A valine sits in the middle of a target strand whose backbone is free to pair, with greasy helix residues close by. What should a small protein place against it? The target is the phage virion morphogenesis protein from Cyclobacterium marinum, and the sequence shown may be one domain of it. Every structure and every change in binding discussed here is a model's estimate; none of it has been measured at the bench.

The target reads: MADLNTEIKAYRRFLDDLPSIVADTIIDWVLDNFESQSYEGVPWPDRKEPDSSRALLIGERGGTGRRSIRVTSRSKKQVTIGTDLDYMIAHNEGARISMDITPKMRRFFWAMHFQYEVNQDGTLKVPEDKVKWKWMALKKGRITFNMPQRQFLGPSKELDMKISEAIEQRLKPIFT

The 63-residue binder begins as: MKTGKYKTFEEFMKANKDGDILEAEIGDVLYQRVNMPHLSITYKKDKKTGFLKSIHVDFKLKQ

Modelled complex:
Amino acid sequence: MADLNTEIKAYRRFLDDLPSIVADTIIDWVLDNFESQSYEGVPWPDRKEPDSSRALLIGERGGTGRRSIRVTSRSKKQVTIGTDLDYMIAHNEGARISMDITPKMRRFFWAMHFQYEVNQDGTLKVPEDKVKWKWMALKKGRITFNMPQRQFLGPSKELDMKISEAIEQRLKPIFT
Amino acid sequence: MKTGKYKTFEEFMKANKDGDILEAEIGDVLYQRVNMPHLSITYKKDKKTGFLKSIHVDFKLKQ
Repeated sequence: MADLNTEIKAYRRFLDDLPSIVADTIIDWVLDNFESQSYEGVPWPDRKEPDSSRALLIGERGGTGRRSIRVTSRSKKQVTIGTDLDYMIAHNEGARISMDITPKMRRFFWAMHFQYEVNQDGTLKVPEDKVKWKWMALKKGRITFNMPQRQFLGPSKELDMKISEAIEQRLKPIFT
Repeated sequence: MKTGKYKTFEEFMKANKDGDILEAEIGDVLYQRVNMPHLSITYKKDKKTGFLKSIHVDFKLKQ
């Protein structure tokens, strides 16, 4: 059993660590949702074939989107977690999106179009089901598409439990 | 679960120090607050879209 001075020092260290404990728990929970591709046990929409909403995920190839989930404000008394990337917010909630086609989006559409098959004579052809990507790449002006909800952040009983467990794990040994 | 309308976030926090889950409308923002023994978690949402803007955690433990 620890003496009083040891307990006081451990508690003060816990208070100093508390913002980091909670922030790390939330961020790890978010990353777990991305890894499992689910939220509260509900799988995200299946993605057997890329759709036009995938064009908004170009940065996600390097993990840029999930890495944008960060501590946006911190003090001894509070921590705030969020993202400043609008497309991440749209993924989290689902949305109907209308936006200008960017050069990166056009490159993605052309890449999807040029998924070749090999003819019997050895020449390459674009499959019929990939021709739509050519029309998307050539489209002028704005594009409109539905972004299905892929929730990674929000109210969650699972998160409540993880935060509580993280705190209990650190706090319980101090007060035996 | 309790809900209501408030003028400011501070007014909401004063009125709802306790309780498991609280919801509030403050101007153009929806708040959903979960009170826990050591902290409160507040989810800030755009009222019009319902889009979650941030998770805010404030600690109840004294320094």

That valine is V79 of the target. In the starting model, the binder's last strand lies alongside it, and the binder's I55, V57 and F59 make backbone hydrogen bonds with the target's I81, V79 and K77. Other parts of the binder reach the target's helices. Each variant below is compared with the running best, which at first is the starting design.

Q: The binder's I55 lies on that last strand. What happens if its side chain becomes a larger, aromatic one, through the mutation I55F?

A: Predicted affinity decreases, and the running best stays as it is. I55 nestles against the target's I26 and L153 while its backbone pairs with I81. With F55 the model can no longer place the residue with confidence. The likely reason is size: the ring is bulkier than the side chain this spot holds.

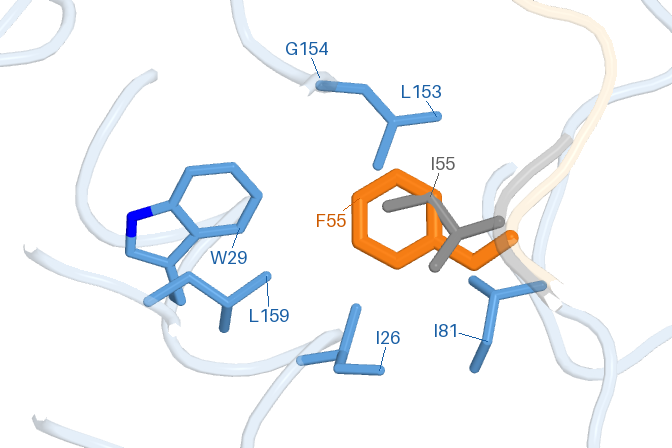
I55F on the binder, with the old side chain in gray, the new one in orange and the target's I26, W29, I81, L153, G154 and L159 in blue. Throughout, dashed lines are the polar contacts of just the one model drawn; only those that persist from model to model count as bonds in the text.

Q: L52 sits in the loop just before that strand. What does a polar side chain do here, in the variant L52Q?

A: By the model, it binds about as well as before, so the running best is kept. L52 touches the target's L153, and its backbone hydrogen-bonds to E93. Q52 keeps only a faint contact with L153. Elsewhere, the binder's K53 picks up backbone pairing with T83 and a contact with I89, M36 reaches I163, and L61 lets go of F14. Perhaps the gains offset the losses.

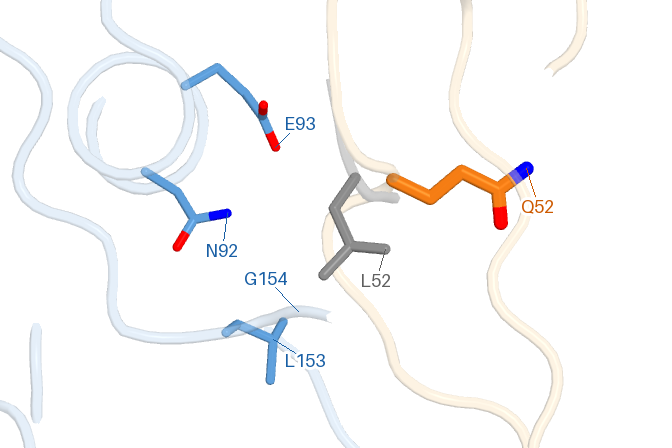
L52Q on the binder, beside the target's N92, E93, L153 and G154.

Q: Now three mutations arrive together: F51K in the loop, and D58Y and F59L on the last strand. How does the combination fare?

A: It is less likely to bind, by the model, and is set aside. F51 rests on the target's I89 and E93, D58 lightly touches K77 and Q78, and F59 covers L18, P19, V22, K77, Q78 and V79. None of the three replacements is placed reliably. The trio removes two aromatic rings from greasy surroundings, which may matter, but the result can't be pinned on any one mutation.

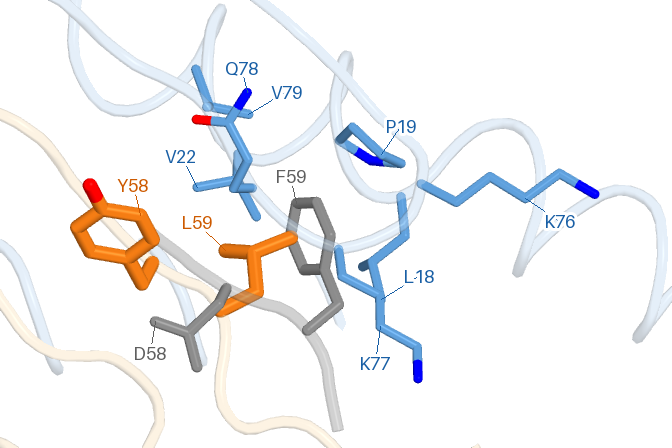
F59L and D58Y on the binder, near the target's L18, P19, V22, K76, K77, Q78 and V79.

Q: Take D58 by itself. What if it keeps its negative charge but grows slightly longer, as D58E?

A: There is no real change in predicted binding, and the running best stands. Both D58 and E58 graze the target's K77 and Q78 without a firm hold on either. Since the charge is the same and the contacts are equally light, a neutral result seems reasonable.

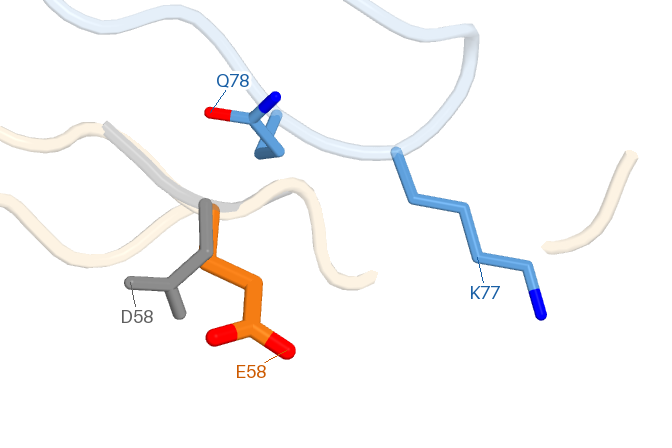
D58E on the binder, beside the target's K77 and Q78.

Q: F59L was part of the earlier trio. What does this mutation do alone?

A: It is predicted to impair binding, so F59 remains in the running best. The phenylalanine spreads over the target's L18, P19, V22, K77, Q78 and V79, and its backbone pairs with K77. L59 has no dependable position in the model. Leucine is still greasy but lacks the flat ring, so the loss probably reflects the aromatic surface that goes missing.

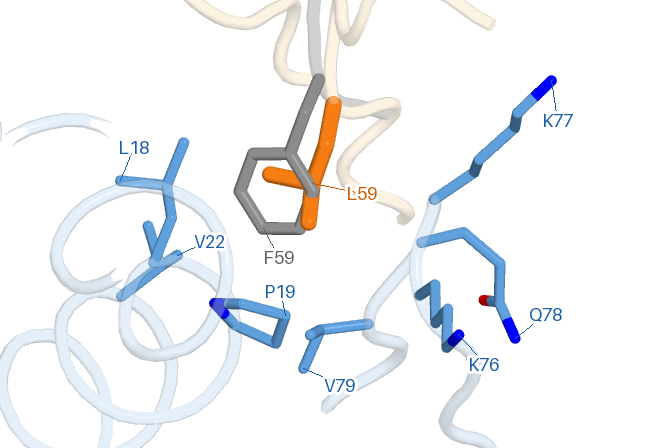
F59L on the binder, with the target's L18, P19, V22, K76, K77, Q78 and V79.

Q: Back to I55 on the same strand. If a larger greasy group is one test, what about a polar one, I55Q?

A: This too brings a predicted loss, and I55 stays. The isoleucine's contacts with the target's I26 and L153, and its backbone pairing with I81, are no longer modelled reliably once Q55 is in place. A polar side chain is probably a poor match for two greasy neighbors.

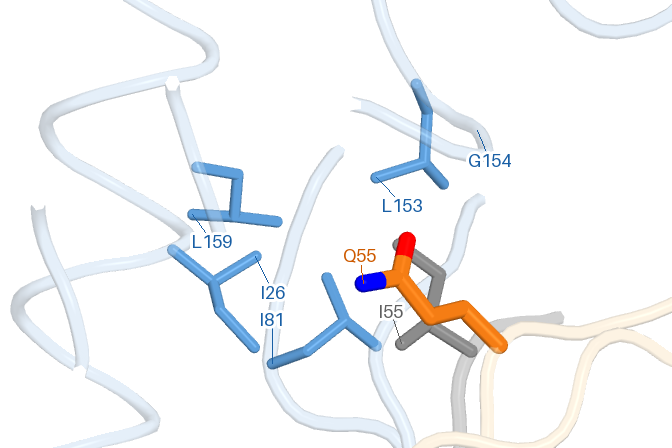
I55Q on the binder, near the target's I26, I81, L153, G154 and L159.

Q: Another group of three: Y43I on the binder's fourth strand, F51L in the loop and S54D on the last strand. Is the set an improvement?

A: No; predicted affinity decreases, and the running best is unchanged. Y43 lies against the target's G154 and P155, F51 against I89 and E93, and S54 makes slight contact with T80 and I81. All three new residues lack a trustworthy placement. Two aromatic rings disappear and a charge appears, any of which might contribute, and this variant cannot separate them.

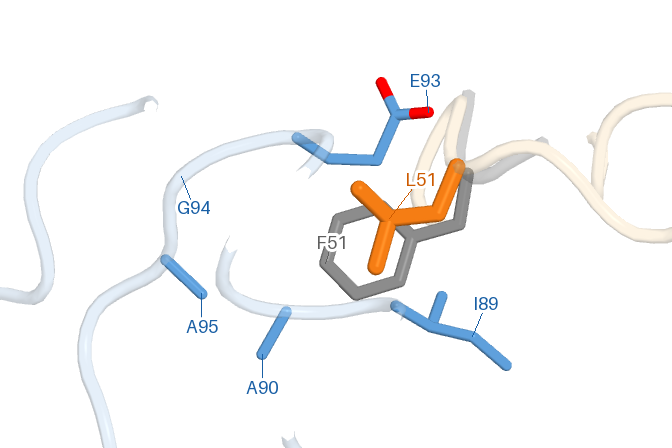
F51L, laid onto the earlier design's pose, with the target's I89, A90, E93, G94 and A95.

Q: Next, a residue away from the main contacts. E10 is on the binder's first helix. What comes of E10H?

A: This variant is predicted to improve binding, and it becomes the running best. The contacts don't say why. Neither E10 nor H10 holds steadily to the target here. The binder's M36 gains a contact with I163 and L61 loses one with F14, but the same two shifts accompany L52Q, which leaves predicted binding level.

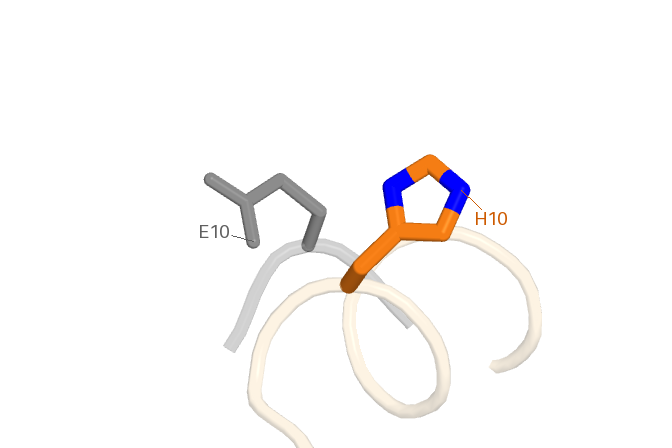
E10H on the binder's first helix, with the old binder laid onto the new pose and no target residue close enough to draw.

Q: With H10 carried forward, L39 on the binder's fourth strand is next. What does a proline do there, in L39P?

A: Predicted affinity increases again, and P39 joins the running best. L39 touches the target's V22, whereas P39 meets I167. The binder's F9 now reaches I167, E168 and L171. In exchange, Q32 leaves P155, and M36 leaves I163 and S164. The new aromatic contact on the target's helix may be what pays for those losses.

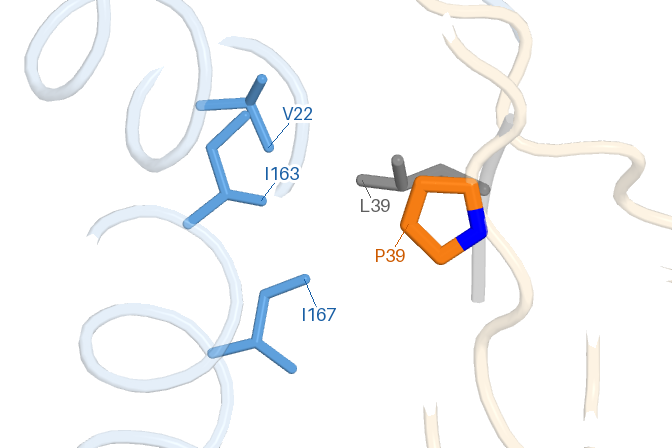
L39P on the binder, near the target's V22, I163 and I167.

Q: S54 is a small residue on the last strand. Does it matter if it loses its hydroxyl, as S54A?

A: Hardly at all, by the model: predicted binding is about level, and the running best keeps S54. Serine and alanine alike only brush the target's T80, I81, G82 and L153. The binder's V29 drops its contact with F175, apparently at little cost. Both side chains are small, which fits the even result.

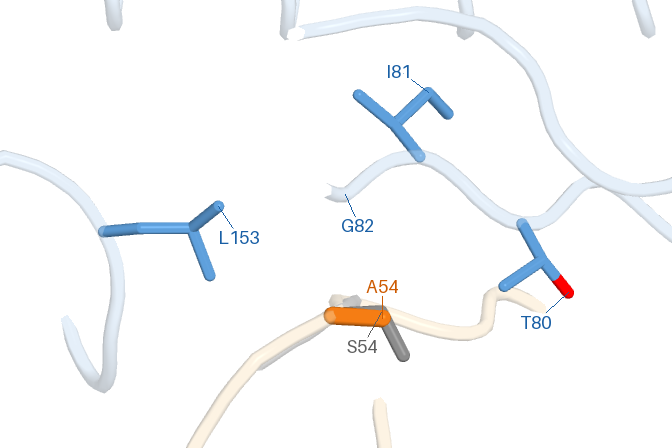
S54A on the binder, beside the target's T80, I81, G82 and L153.

Q: F59 returns with a different replacement. Can a long, flexible, greasy side chain stand in for the ring, as F59M?

A: The model expects a large loss, and F59 stays. The phenylalanine's broad contact with the target's L18, P19, V22, K77, Q78 and V79 gives way to a methionine that is not confidently placed. As with leucine, greasiness without a ring seems not to be enough.

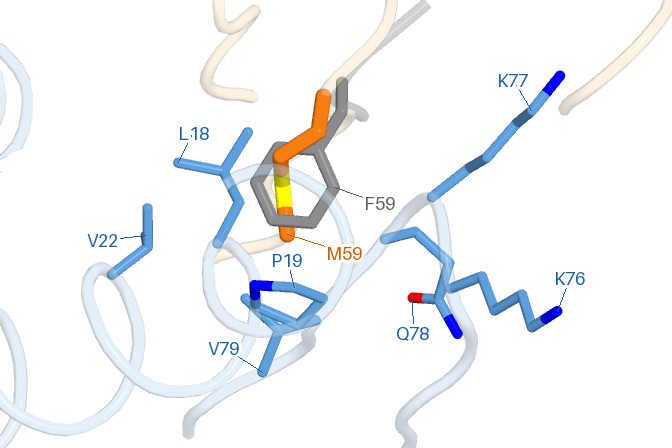
F59M on the binder, with the target's L18, P19, V22, K76, K77, Q78 and V79.

Q: Three mutations at once again: P39Y on the fourth strand, F51M in the loop and L61Q near the binder's end. What does the model make of them?

A: It predicts a much weaker binder, and the running best holds. P39 touches the target's I167, F51 sits among I89, A90, E93 and A95, and L61 meets L15. After the change, none of these positions is modelled with confidence. Putting polar Q61 beside L15 is one plausible problem, but the three effects remain tangled.

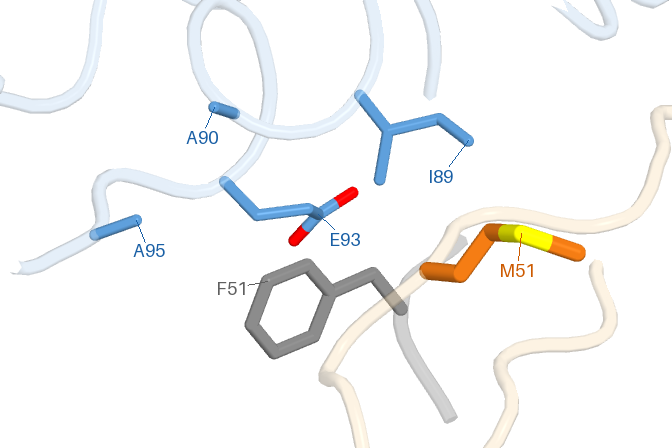
F51M on the binder, near the target's I89, A90, E93 and A95.

Q: T49 sits in the loop before F51. What if it loses one methyl group, as T49S?

A: Predicted binding barely moves, so T49 is retained. Threonine and serine both make only passing contact with the target's I89. A small trim at a lightly used position would be expected to change little.

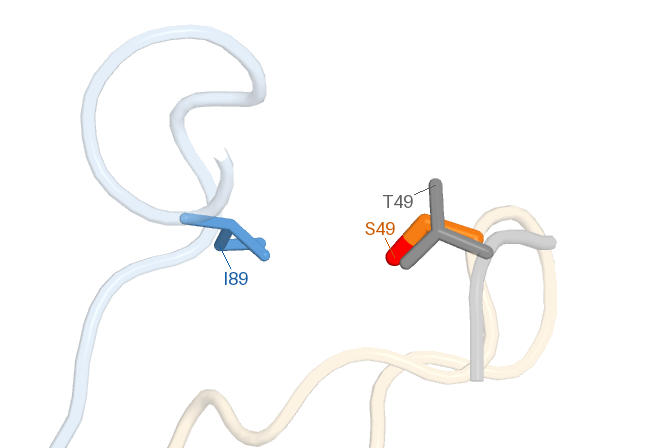
T49S on the binder, beside the target's I89.

Q: The running best now carries H10 and P39. Does F59L look any different in this new setting?

A: It is again predicted to bind less well, this time by a wide margin, and F59 is kept. The phenylalanine still covers the target's L18, P19, V22, K77, Q78 and V79 and pairs with K77 through its backbone, and L59 again has no reliable place. The missing ring remains the simplest explanation.

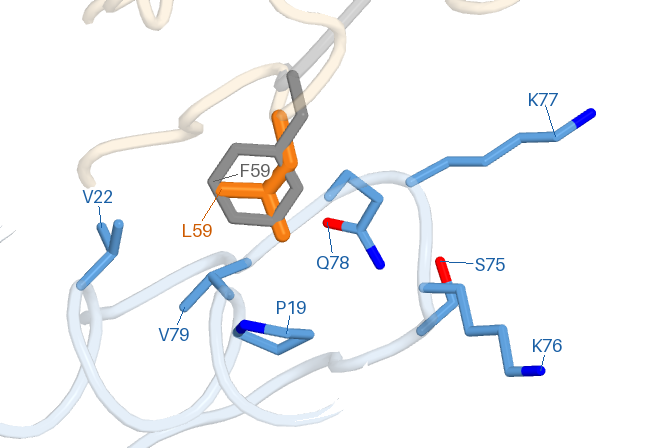
F59L on the binder, with the target's P19, V22, S75, K76, K77, Q78 and V79.

Q: Consider N35S in a loop, S54A on the last strand and L61Y near the end, all made together. What is the combined effect?

A: A large predicted gain, and all three mutations enter the running best. The backbone at position 35 keeps its hydrogen bond to the target's Y11, and A54 touches what S54 touched. Y61 holds on to L15 and adds K77, perhaps because tyrosine is larger. S54A alone is neutral against the same running best, so it is unlikely to explain the gain by itself; N35S and L61Y are not separated.

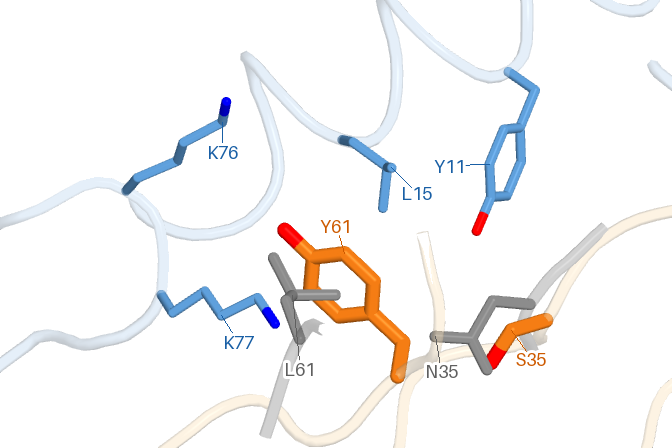
L61Y and N35S on the binder, near the target's Y11, L15, K76 and K77.

Q: K48 is a positively charged loop residue. What follows from swapping it for an aromatic one, K48Y?

A: Predicted affinity decreases sharply, and K48 stays. The lysine forms a salt bridge with the target's D86, while Y48 has no steady contact. The binder's D46 also leaves the neighborhood of D86 and I89. Losing the positive charge that answers D86 is the likely cause.

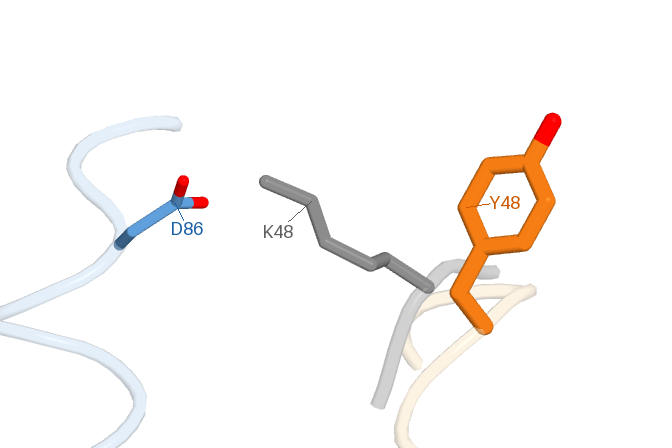
K48Y on the binder, beside the target's D86.

Q: D58 tolerates a longer acid. Does it tolerate proline, as D58P?

A: Far from it, by the model: the predicted loss is large, and D58 remains. The aspartate itself only skims the target's K77 and Q78, so its side chain is unlikely to be the whole story. Proline is rigid and has no backbone N–H, which probably suits a paired strand badly.

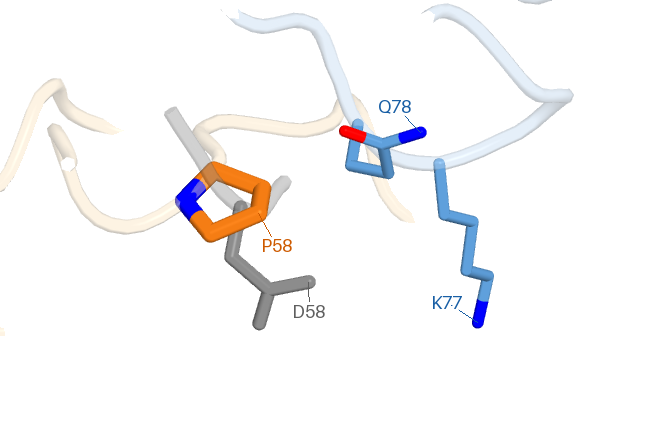
D58P, laid onto the earlier design's pose, with the target's K77 and Q78.

Q: Finally, S35 in the loop. What does a negative charge do there, as S35D?

A: It makes the binder less likely to bind, by the model, and S35 is kept. The contacts don't explain it, since the backbone hydrogen bond to the target's Y11 is present with either residue. The added charge is the obvious difference, but its effect isn't visible in the contacts.

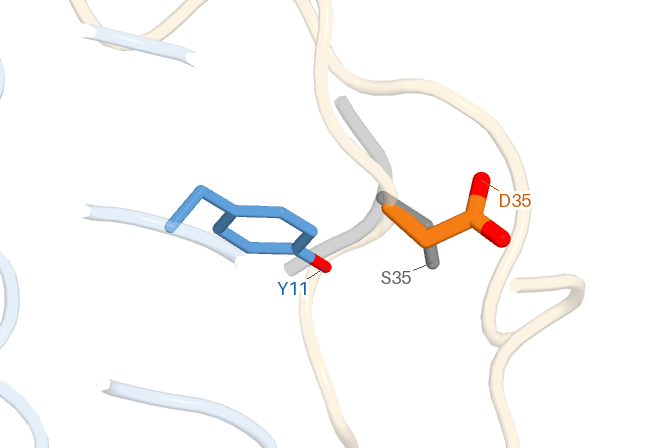
S35D on the binder, beside the target's Y11.

The overall best is therefore the variant carrying E10H, L39P, N35S, S54A and L61Y, with a large predicted gain over the start: MKTGKYKTFHEFMKANKDGDILEAEIGDVLYQRVSMPHPSITYKKDKKTGFLKAIHVDFKYKQ

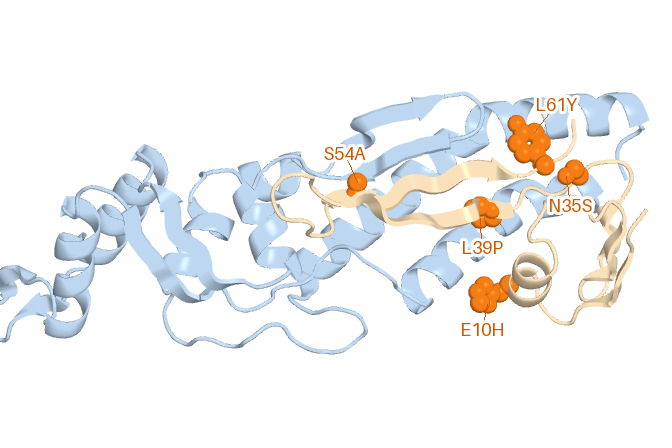
The whole final complex, with the target in pale blue, the binder in pale orange and the side chains that differ from the start as orange spheres.

Q: What, then, does this target want from a binder?

A: The predictions favor a strand laid along the target's K77, V79 and I81, with the right side chains on it. Position 59 wants a phenylalanine over L18, P19, V22 and V79; leucine and methionine both fall short, and other aromatics are untried. Position 55 wants isoleucine against I26 and L153, rather than a bulky ring or a polar group. V57 pairs with V79 but is never tested. Position 58 accepts either acid, while proline is best avoided.

Around the strand, the predictions favor a positive charge at position 48 to meet D86. F51 looks worth keeping among I89, E93 and A95, though its replacements are only tried in groups. On the helix side, proline at 39 does better than leucine, and F9 then lies along I167 and L171. Histidine at 10 is preferred to glutamate, for reasons the contacts leave open; in the final model it sits near D160, M161 and S164.

Tyrosine at 61, touching L15 and K77, and serine at 35 both belong to a winning group, so their separate shares are unknown, but an aspartate at 35 is disfavored. Positions 49, 52 and 54 tolerate the single changes tried there. The broad lesson is to protect the greasy and aromatic contacts along the paired strand, match the charge at D86, and look for gains around the edges.